# Side-chain changes in a nanobody against eIF2α

The target is translation initiation factor 2 subunit alpha (eIF2α) from *Pyrococcus abyssi*.

Target sequence: AREYPEEGEFVVATVKRIHNYGAFLELDEYPGKEAFMHISEVASTWVRNIRDYLKEGQKVVAKVIRVDPRKGHIDLSLRRVTQQQRKAKLQEFKRAQKAENLLKLAAEKLGKDFETAWREVWVPLEEEWGEVYAAFEDAAKDGIDVLKGHVPDEWLPVLKEIIDNYVEVPTVTIDAEFEITVPKPNGVEIIKEALIRARDRANKEKDVEVKFTYLGAPRYRIDITAPDYYKAEEVLESIAEEILRVIKEAGGEATLLRKEK

Starting nanobody: QVQLQESGGGLVQAGGSLRLSCAASDQFFRFFAMGWYRQAPGKEREFVATITSGGSTYYADSVKGRFTISRDNAKNTVYLQMNSLKPEDTAVYYCAAEMGGYWFGSPDEYVYWGQGTQVTVSS

Backbone model:
């Protein structure tokens, strides 16, 4: 494991002490390492009072701008982190924490200490997948056998149990709107039955979820969650064809409205 | 699948107190960051309080000093003690859980949610 972060790396850090000229932070991902953020690196605008921007105990995503291992100096910047970079680092950090906690649970169930779990499971999976949680996601998606040959076989049953219970397959969601009218006394019931039937049929597919939301006559929102955009669009097209046919047969009109990309 | 069940909501007069509970159906509870969120009619869900797996607590400014979040890992339960209640605290209160043990802010990062419990504070 690396003792120091690299220059340019995004890290999670906890504010420890605040002074007029800057703040000292503890690196959450590098135990025992303290870093400094000069007041000029706190925000892109002029900072009158650093305490308007930082609080002791606060966690931040910061960019490492200098590392001097000889002196033990690590300098951080908050202003050099875009919102996209902050979001990406937060996701990475939380995924790593989730994976660690799942591995701790697996180790507990197998009667092993965490050091053993780290050496036998974490390190090999991180080396092969680059990120342990990604290996867990592949196992959730494609089955536990994807881990065979990378971790000792004794781990596989407990990891399968934990992954099946706690790791969700990555999905995407698309949305669209329908305008639906049926000019009959029971038109609302006809529309409701058509939407429910189409939803229930689509929801029988593995890893597909369809939801309709009434937006107020004549508008209905459809949300489709699926393993990828190709599948989500395929489901939308199928549902649209069914709804348009059924509503037309009932004497109504239905139109699918797509958002401009 | 982690299931969260809130309880303890109800009607209370301004200045009064309520204690909400959220029971988890899962032995993994001790690793979760647990939180409380609330949603008033016509408004977006807002952060109230969170407690990390390590026990550190964080509060929205609007409830600091009045609300206390705590957890009992032996009972797989998180609590929200609400004192000095105001009509503005009226909302459905939701328990939430996140497996990373830490929380940086957005409700979009919580994975598991309860069904909610109504808290109504009359003036």
């Amino acid at each position: 494991a690396r003792e120091y972060p690299e220059e340019g790396e995004f890290v999670v850090a906890t504010v420890k002490r605040i002074h007029n000229y800057g703040a000292f932070l503890e690196l959450d991902e590098y135990p025992g390492k303290e870093a400094f953020m000069h007041i000029s690196e706190v925000a892109s605008t002029w900072v009158r009072n650093i305490r308007d921007y930082l609080k002791e105990g606060q966690k931040v995503v910061a960019k490492v701008i200098r590392v001097d291992p000889r002196k033990g100096h690590i300098d951080l910047s908050l202003r050099r982190v875009t919102q996209q970079q902050r979001k990406a680092k937060l996701q990475e950090f939380k995924r790593a924490q989730k994976a660690e906690n799942l591995l701790k649970l697996a180790a507990e169930k197998l009667g092993k200490d965490f050091e053993t779990a780290w050496r036998e499971v974490w390190v090999p999976l991180e080396e092969e997948w680059g990120e342990v949680y990604a290996a867990f996601e592949d196992a959730a998606k494609d089955g536990i056998d994807v881990l065979k040959g990378h971790v000792p076989d004794e781990w596989l049953p407990v990891l399968k149990e934990i992954i099946d219970n706690y790791v969700e397959v990555p999905t995407v969601t698309i949305d669209a709107e329908f305008e639906i009218t049926v000019p009959k006394p029971n038109g609302v019931e006809i529309i409701k039955e058509a939407l429910i039937r189409a939803r229930d049929r689509a929801n029988k597919e593995k890893d597909v979820e369809v939801k309709f939301t009434y937006l107020g006559a004549p508008r209905y929102r459809i949300d489709i969650t699926a393993p990828d955009y190709y599948k989500a669009e395929e489901v939308l097209e199928s549902i649209a064809e069914e709804i348009l046919r059924v509503i037309k047969e009932a004497g109504g009109e239905a139109t699918l409205l797509r958002k401009e990309k | 699948q982690v299931q969260l069940q809130e309880s303890g909501g109800g009607l209370v007069q301004a200045g009064g107190s309520l204690r909400l509970s959220c029971a988890a159906s899962d032995q993994f509870f001790r690793f979760f960051a647990m939180g409380w969120y609330r949603q008033a009619p016509g408004k977006e869900r807002e952060f109230v309080a969170t407690i990390t797996s390590g026990g550190s607590t964080y509060y929205a400014d609007s409830v600091k000093g009045r609300f206390t979040i705590s957890r009992d890992n032996a009972k797989n339960t998180v609590y929200l003690q609400m004192n000095s209640l105001k009509p503005e605290d009226t909302a459905v209160y939701y328990c939430a859980a996140e497996m990373g043990g830490y929380w940086f802010g957005s409700p979009d990062e919580y994975v598991y949610w309860g069904q909610g419990t109504q808290v109504t504070v009359s003036s």

All structures and outcomes here are computed rather than measured, so real binding may differ.

## Design 1: G to L at position 100, F to D at position 104

If G to L at position 100 and F to D at position 104 go ahead (numbering each chain sequentially), the starting nanobody is predicted to remain the better binder. In its CDR3, G100 only grazes the target, while F104 lies against target K59, L90 and F93. The variant cannot be placed reliably. Putting a carboxylate on that largely nonpolar patch is a plausible cause, but the two changes cannot be separated. The start remains the working design.

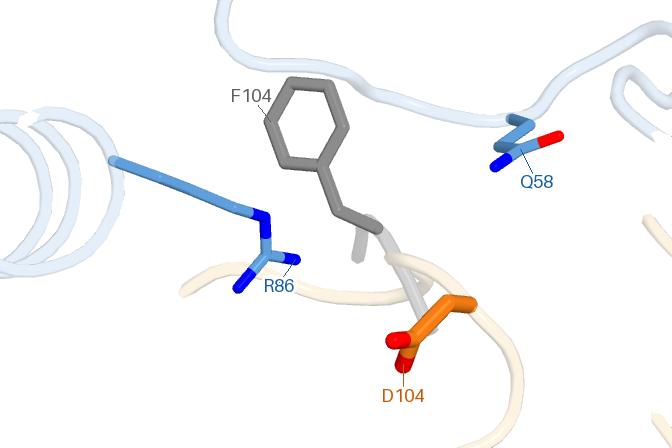
F to D at position 104, with the old binder overlaid on the new pose, the old side chain gray, the new one orange and target Q58 and R86 blue. These views use one predicted model apiece and draw its polar contacts as dashes; only those that persist from model to model count as bonds in the text.

## Design 2: E to D at position 98, V to H at position 111

With E to D at position 98 and V to H at position 111, the predicted grip tightens. In CDR3, the shorter D98 still rests against target K94 and now forms a salt bridge with it. H111 touches and hydrogen-bonds to target E168, where valine had no stable partner. Elsewhere, binder D61 pairs with target K55, and binder F28 leaves target L102. Either change could explain the gain, and both enter the working design.

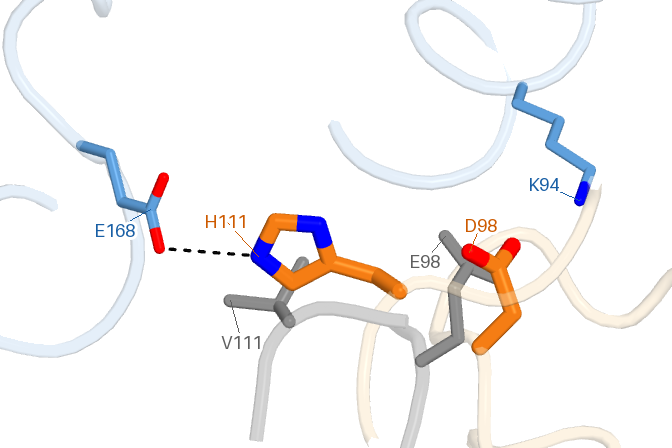
E to D at position 98 and V to H at position 111, with target K94 and E168.

## Design 3: R to S at position 30

In this binder, R to S at position 30 sharply reduces predicted binding. R30, in CDR1, makes a salt bridge with target E108, which a short, neutral serine cannot reproduce. The variant has no dependable pose, so it is unclear how much of the drop that bridge explains. Arginine stays.

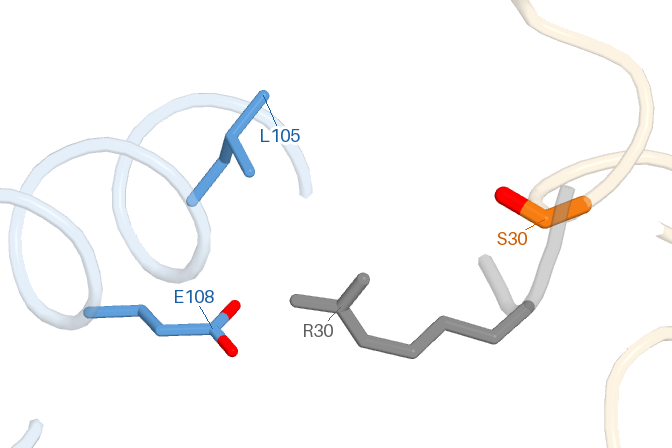
R to S at position 30, with target L105 and E108.

## Design 4: F to Y at position 28

F to Y at position 28 is computed to be unfavorable for binding. Either ring at this CDR1 position sits against target L105 and Y166, and the tyrosine adds a hydrogen bond to target K109. However, the pose shifts: binder Q1 meets target N165, while binder Y102 comes off target F93. Accommodating the hydroxyl may cost more than the new bond returns, and the change is dropped.

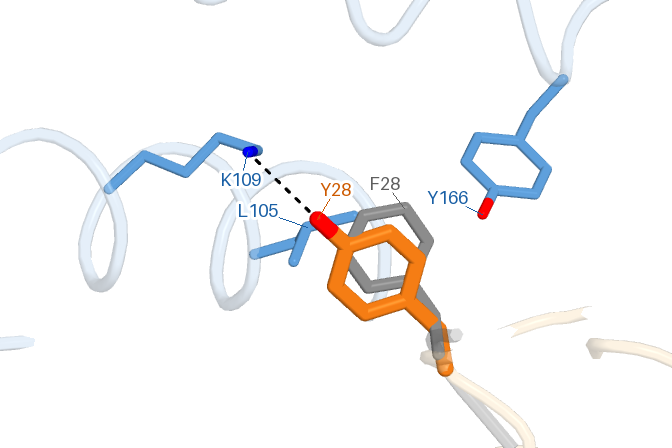
F to Y at position 28, with target L105, K109 and Y166.

## Design 5: F to H at position 31

Changing F to H at position 31 severely undermines the modelled interaction. F31, in CDR1, leans on N101 and K104 along a target helix. Histidine is smaller and more polar, and may cover the lysine's aliphatic stem poorly, though the variant gives no trustworthy pose in which to check this. The working design keeps F31.

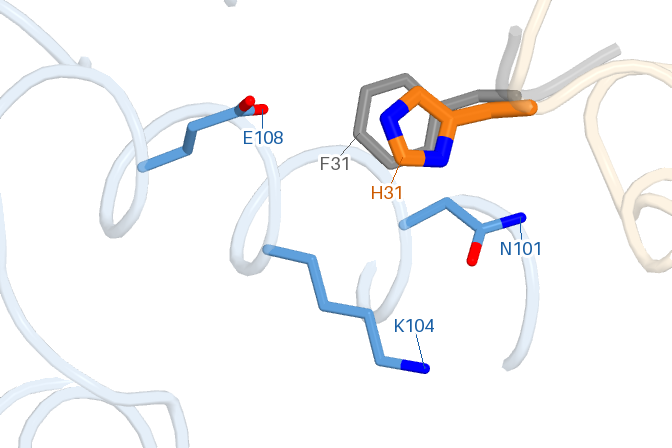
F to H at position 31, with target N101, K104 and E108.

## Design 6: F to E at position 28

With F to E at position 28, predicted binding probably suffers. Glutamate still touches target L105, but loses target Y166 and brings its charge close to target E108. The bridge from binder D61 to target K55 also goes, among other rearrangements. Less hydrophobic cover and repulsion between the acids would both fit a loss. The change is not kept.

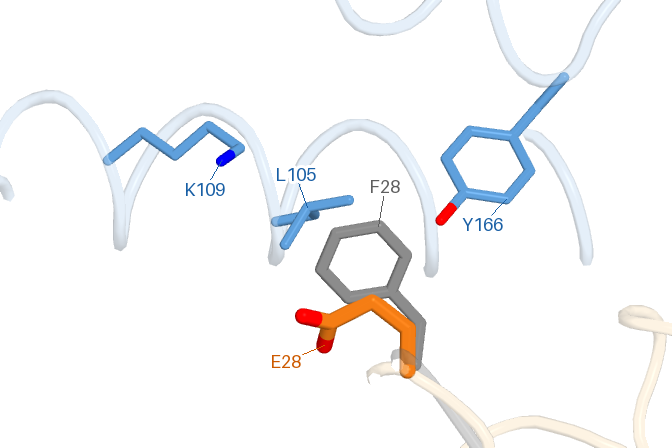
F to E at position 28, with target L105, K109 and Y166.

## Design 7: F to M at position 28

If F to M at position 28 goes ahead, the working design is expected to be outperformed. Methionine retains the ring's contacts with target L105 and Y166 and also reaches N101 and L102, suggesting that a flexible nonpolar chain follows this surface more closely.

Next door, binder Q27 gains target L105 and a hydrogen bond to K109, and in CDR3 binder E109 forms a salt bridge with target K94. A few contacts lapse, including binder Y102 with target F93. M28 joins the working design.

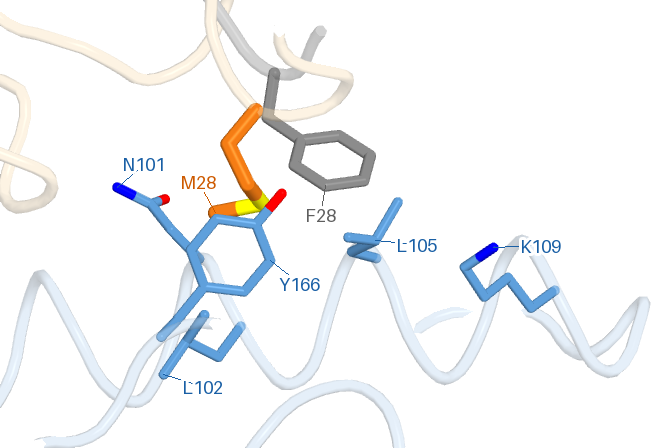
F to M at position 28, with target N101, L102, L105, K109 and Y166.

## Design 8: R to V at position 30

The modelled grip loosens slightly with R to V at position 30. Valine gives up the salt bridge to target E108 and finds no lasting contact of its own. Elsewhere, binder Y102 trades target Q97 for V12 and L90, and binder E109 loses its bridge to target K94.

The penalty is much milder than serine's, so the E108 bridge looks helpful without being essential. The contacts do not explain that difference, and the background now includes M28. R30 is retained.

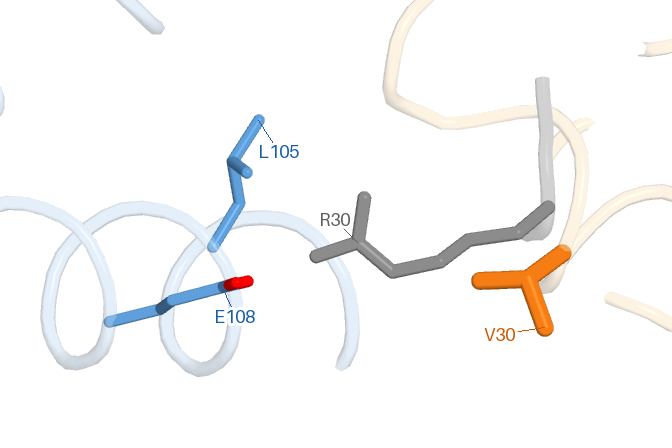
R to V at position 30, with target L105 and E108.

## Design 9: W to Y at position 103

In this binder, W to Y at position 103 does not appreciably alter predicted binding. Both rings merely brush target K59, so this CDR3 side chain seems to contribute little directly. Contacts return elsewhere, including binder Y58 with target G57 and binder Y102 with target F93, without a clear benefit. The working design keeps W103.

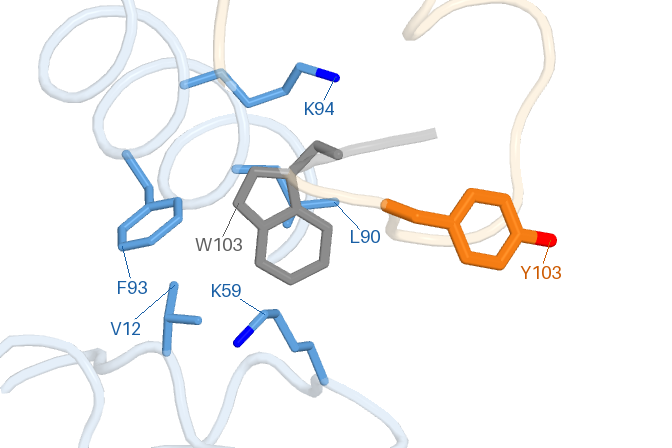
W to Y at position 103, with target V12, K59, L90, F93 and K94.

## Design 10: G to M at position 100

G to M at position 100 is predicted to be roughly neutral for binding. Where glycine skims target Q97 and N101, methionine lies across L90, F93, K94 and Q97, so a long side chain can fit. However, binder E109 loses its salt bridge to target K94, and binder D61, while pairing with target K55, approaches the like-charged D52. These gains and losses may cancel, and the change is set aside.

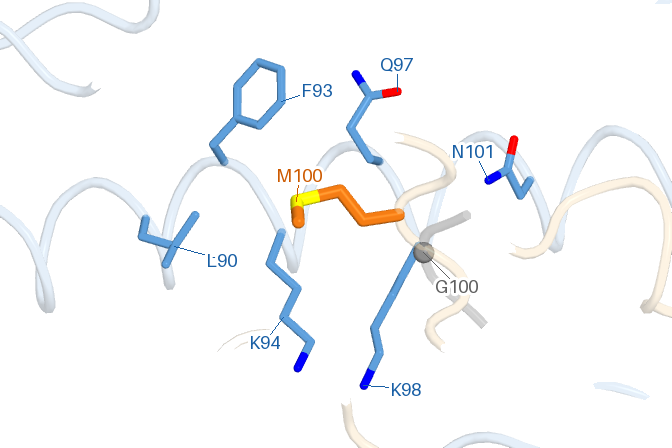
G to M at position 100, with target L90, F93, K94, Q97, K98 and N101.

## Design 11: G to S at position 100

Changing G to S at position 100 strongly reinforces the computed interaction. Serine settles against target K94, where glycine had only glancing contacts nearby. Binder Y102 regains target F93, and binder H111 hydrogen-bonds to target E168 again.

These additions seem modest for so large an effect. Serine may restrict the loop's backbone while being small enough to leave its neighbors' contacts intact. S100 is carried into the working design.

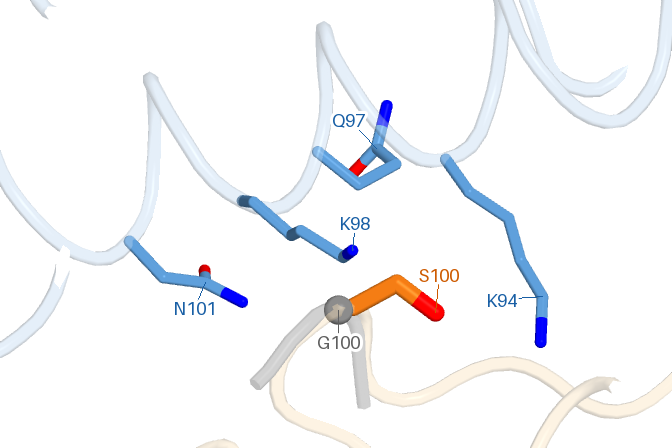
G to S at position 100, with target K94, Q97, K98 and N101.

## Design 12: Q to F at position 27

With Q to F at position 27, predicted binding is essentially unaffected. Q27, in CDR1, rests on target L105 and hydrogen-bonds to K109 and Y166, whereas phenylalanine hardly engages any of them. The contacts alone would suggest a loss; perhaps these hydrogen bonds are worth little more than bonds to water. Q27 stays.

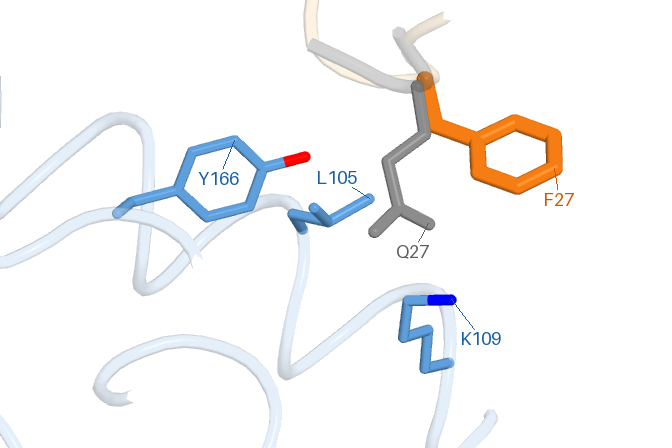
Q to F at position 27, with target L105, K109 and Y166.

## Design 13: M to L at position 28, E to D at position 109

If M to L at position 28 and E to D at position 109 are made together, the working design is expected to remain the better binder. The branched leucine holds target L105 and Y166 but misses N101 and L102. In CDR3, D109 keeps the salt bridge to target K94, exchanging packing for a backbone hydrogen bond. Binder Y102 and H111 lose their hydrogen bonds to target K94 and E168, respectively. Shorter reach at either position could be responsible, and neither change is kept.

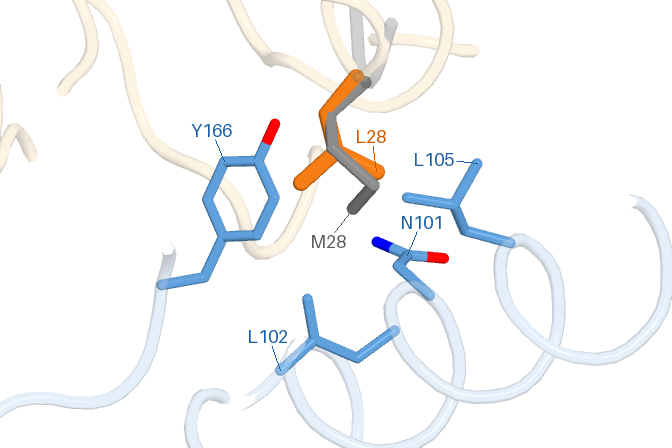
M to L at position 28, with target N101, L102, L105 and Y166.

## Design 14: Y to D at position 102

The predicted grip loosens with Y to D at position 102. This CDR3 tyrosine spans target K59, F93 and Q97 and makes a backbone hydrogen bond with K94; aspartate retains only K59. Binder F104 and E109 also stop packing against target K94, and E109 swaps its salt bridge for a backbone hydrogen bond. Despite the nearby lysines, the site appears to prefer a broad ring to a small acid. Y102 stays.

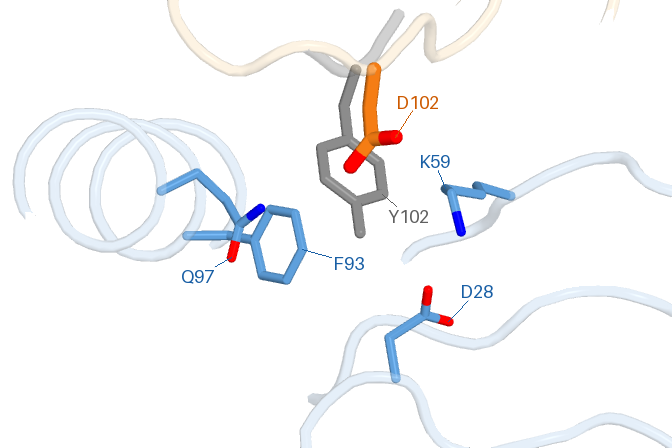
Y to D at position 102, with target D28, K59, F93 and Q97.

## The final design and what the target favors

The best overall is design 11, predicted to bind far better than the start. It carries F to M at position 28, E to D at position 98, G to S at position 100 and V to H at position 111.

Final sequence: QVQLQESGGGLVQAGGSLRLSCAASDQMFRFFAMGWYRQAPGKEREFVATITSGGSTYYADSVKGRFTISRDNAKNTVYLQMNSLKPEDTAVYYCAADMSGYWFGSPDEYHYWGQGTQVTVSS

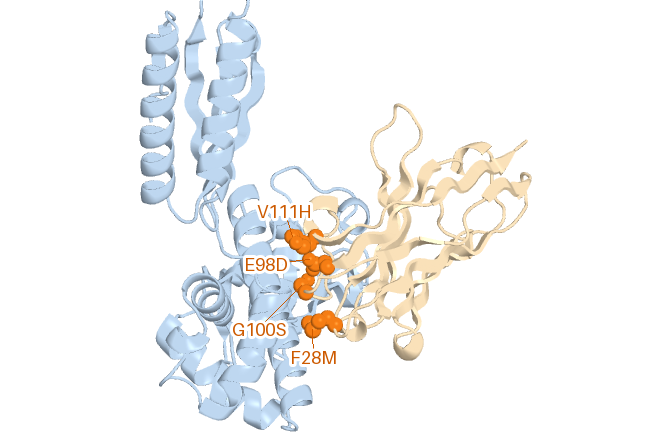
The whole final complex, with the target pale blue, the binder pale orange and side chains that differ from the start as orange spheres.

In CDR1, the predictions favor a flexible hydrophobic side chain at position 28, with methionine fitting among target N101, L102, L105 and Y166. They also favor phenylalanine at 31, against target N101 and K104, and arginine at 30, opposite target E108.

In CDR3, they favor aromatic cover of the patch around target K59 and F93, supplied by Y102 and probably F104, which is never changed alone. Target K94 is best surrounded by acids at binder positions 98 and 109 and a small serine at 100. Binder H111 adds a hydrogen bond to target E168, though its benefit cannot be separated from that of D98. Binder positions 27 and 103 tolerate the one alternative tried at each.

The predictions argue against acids at binder position 102 and probably at 28 and 104, and against tyrosine at 28, histidine at 31 and serine at 30. Nor do they reward extra contact for its own sake: at position 100, methionine touches more of the target, yet serine gives much better predicted binding.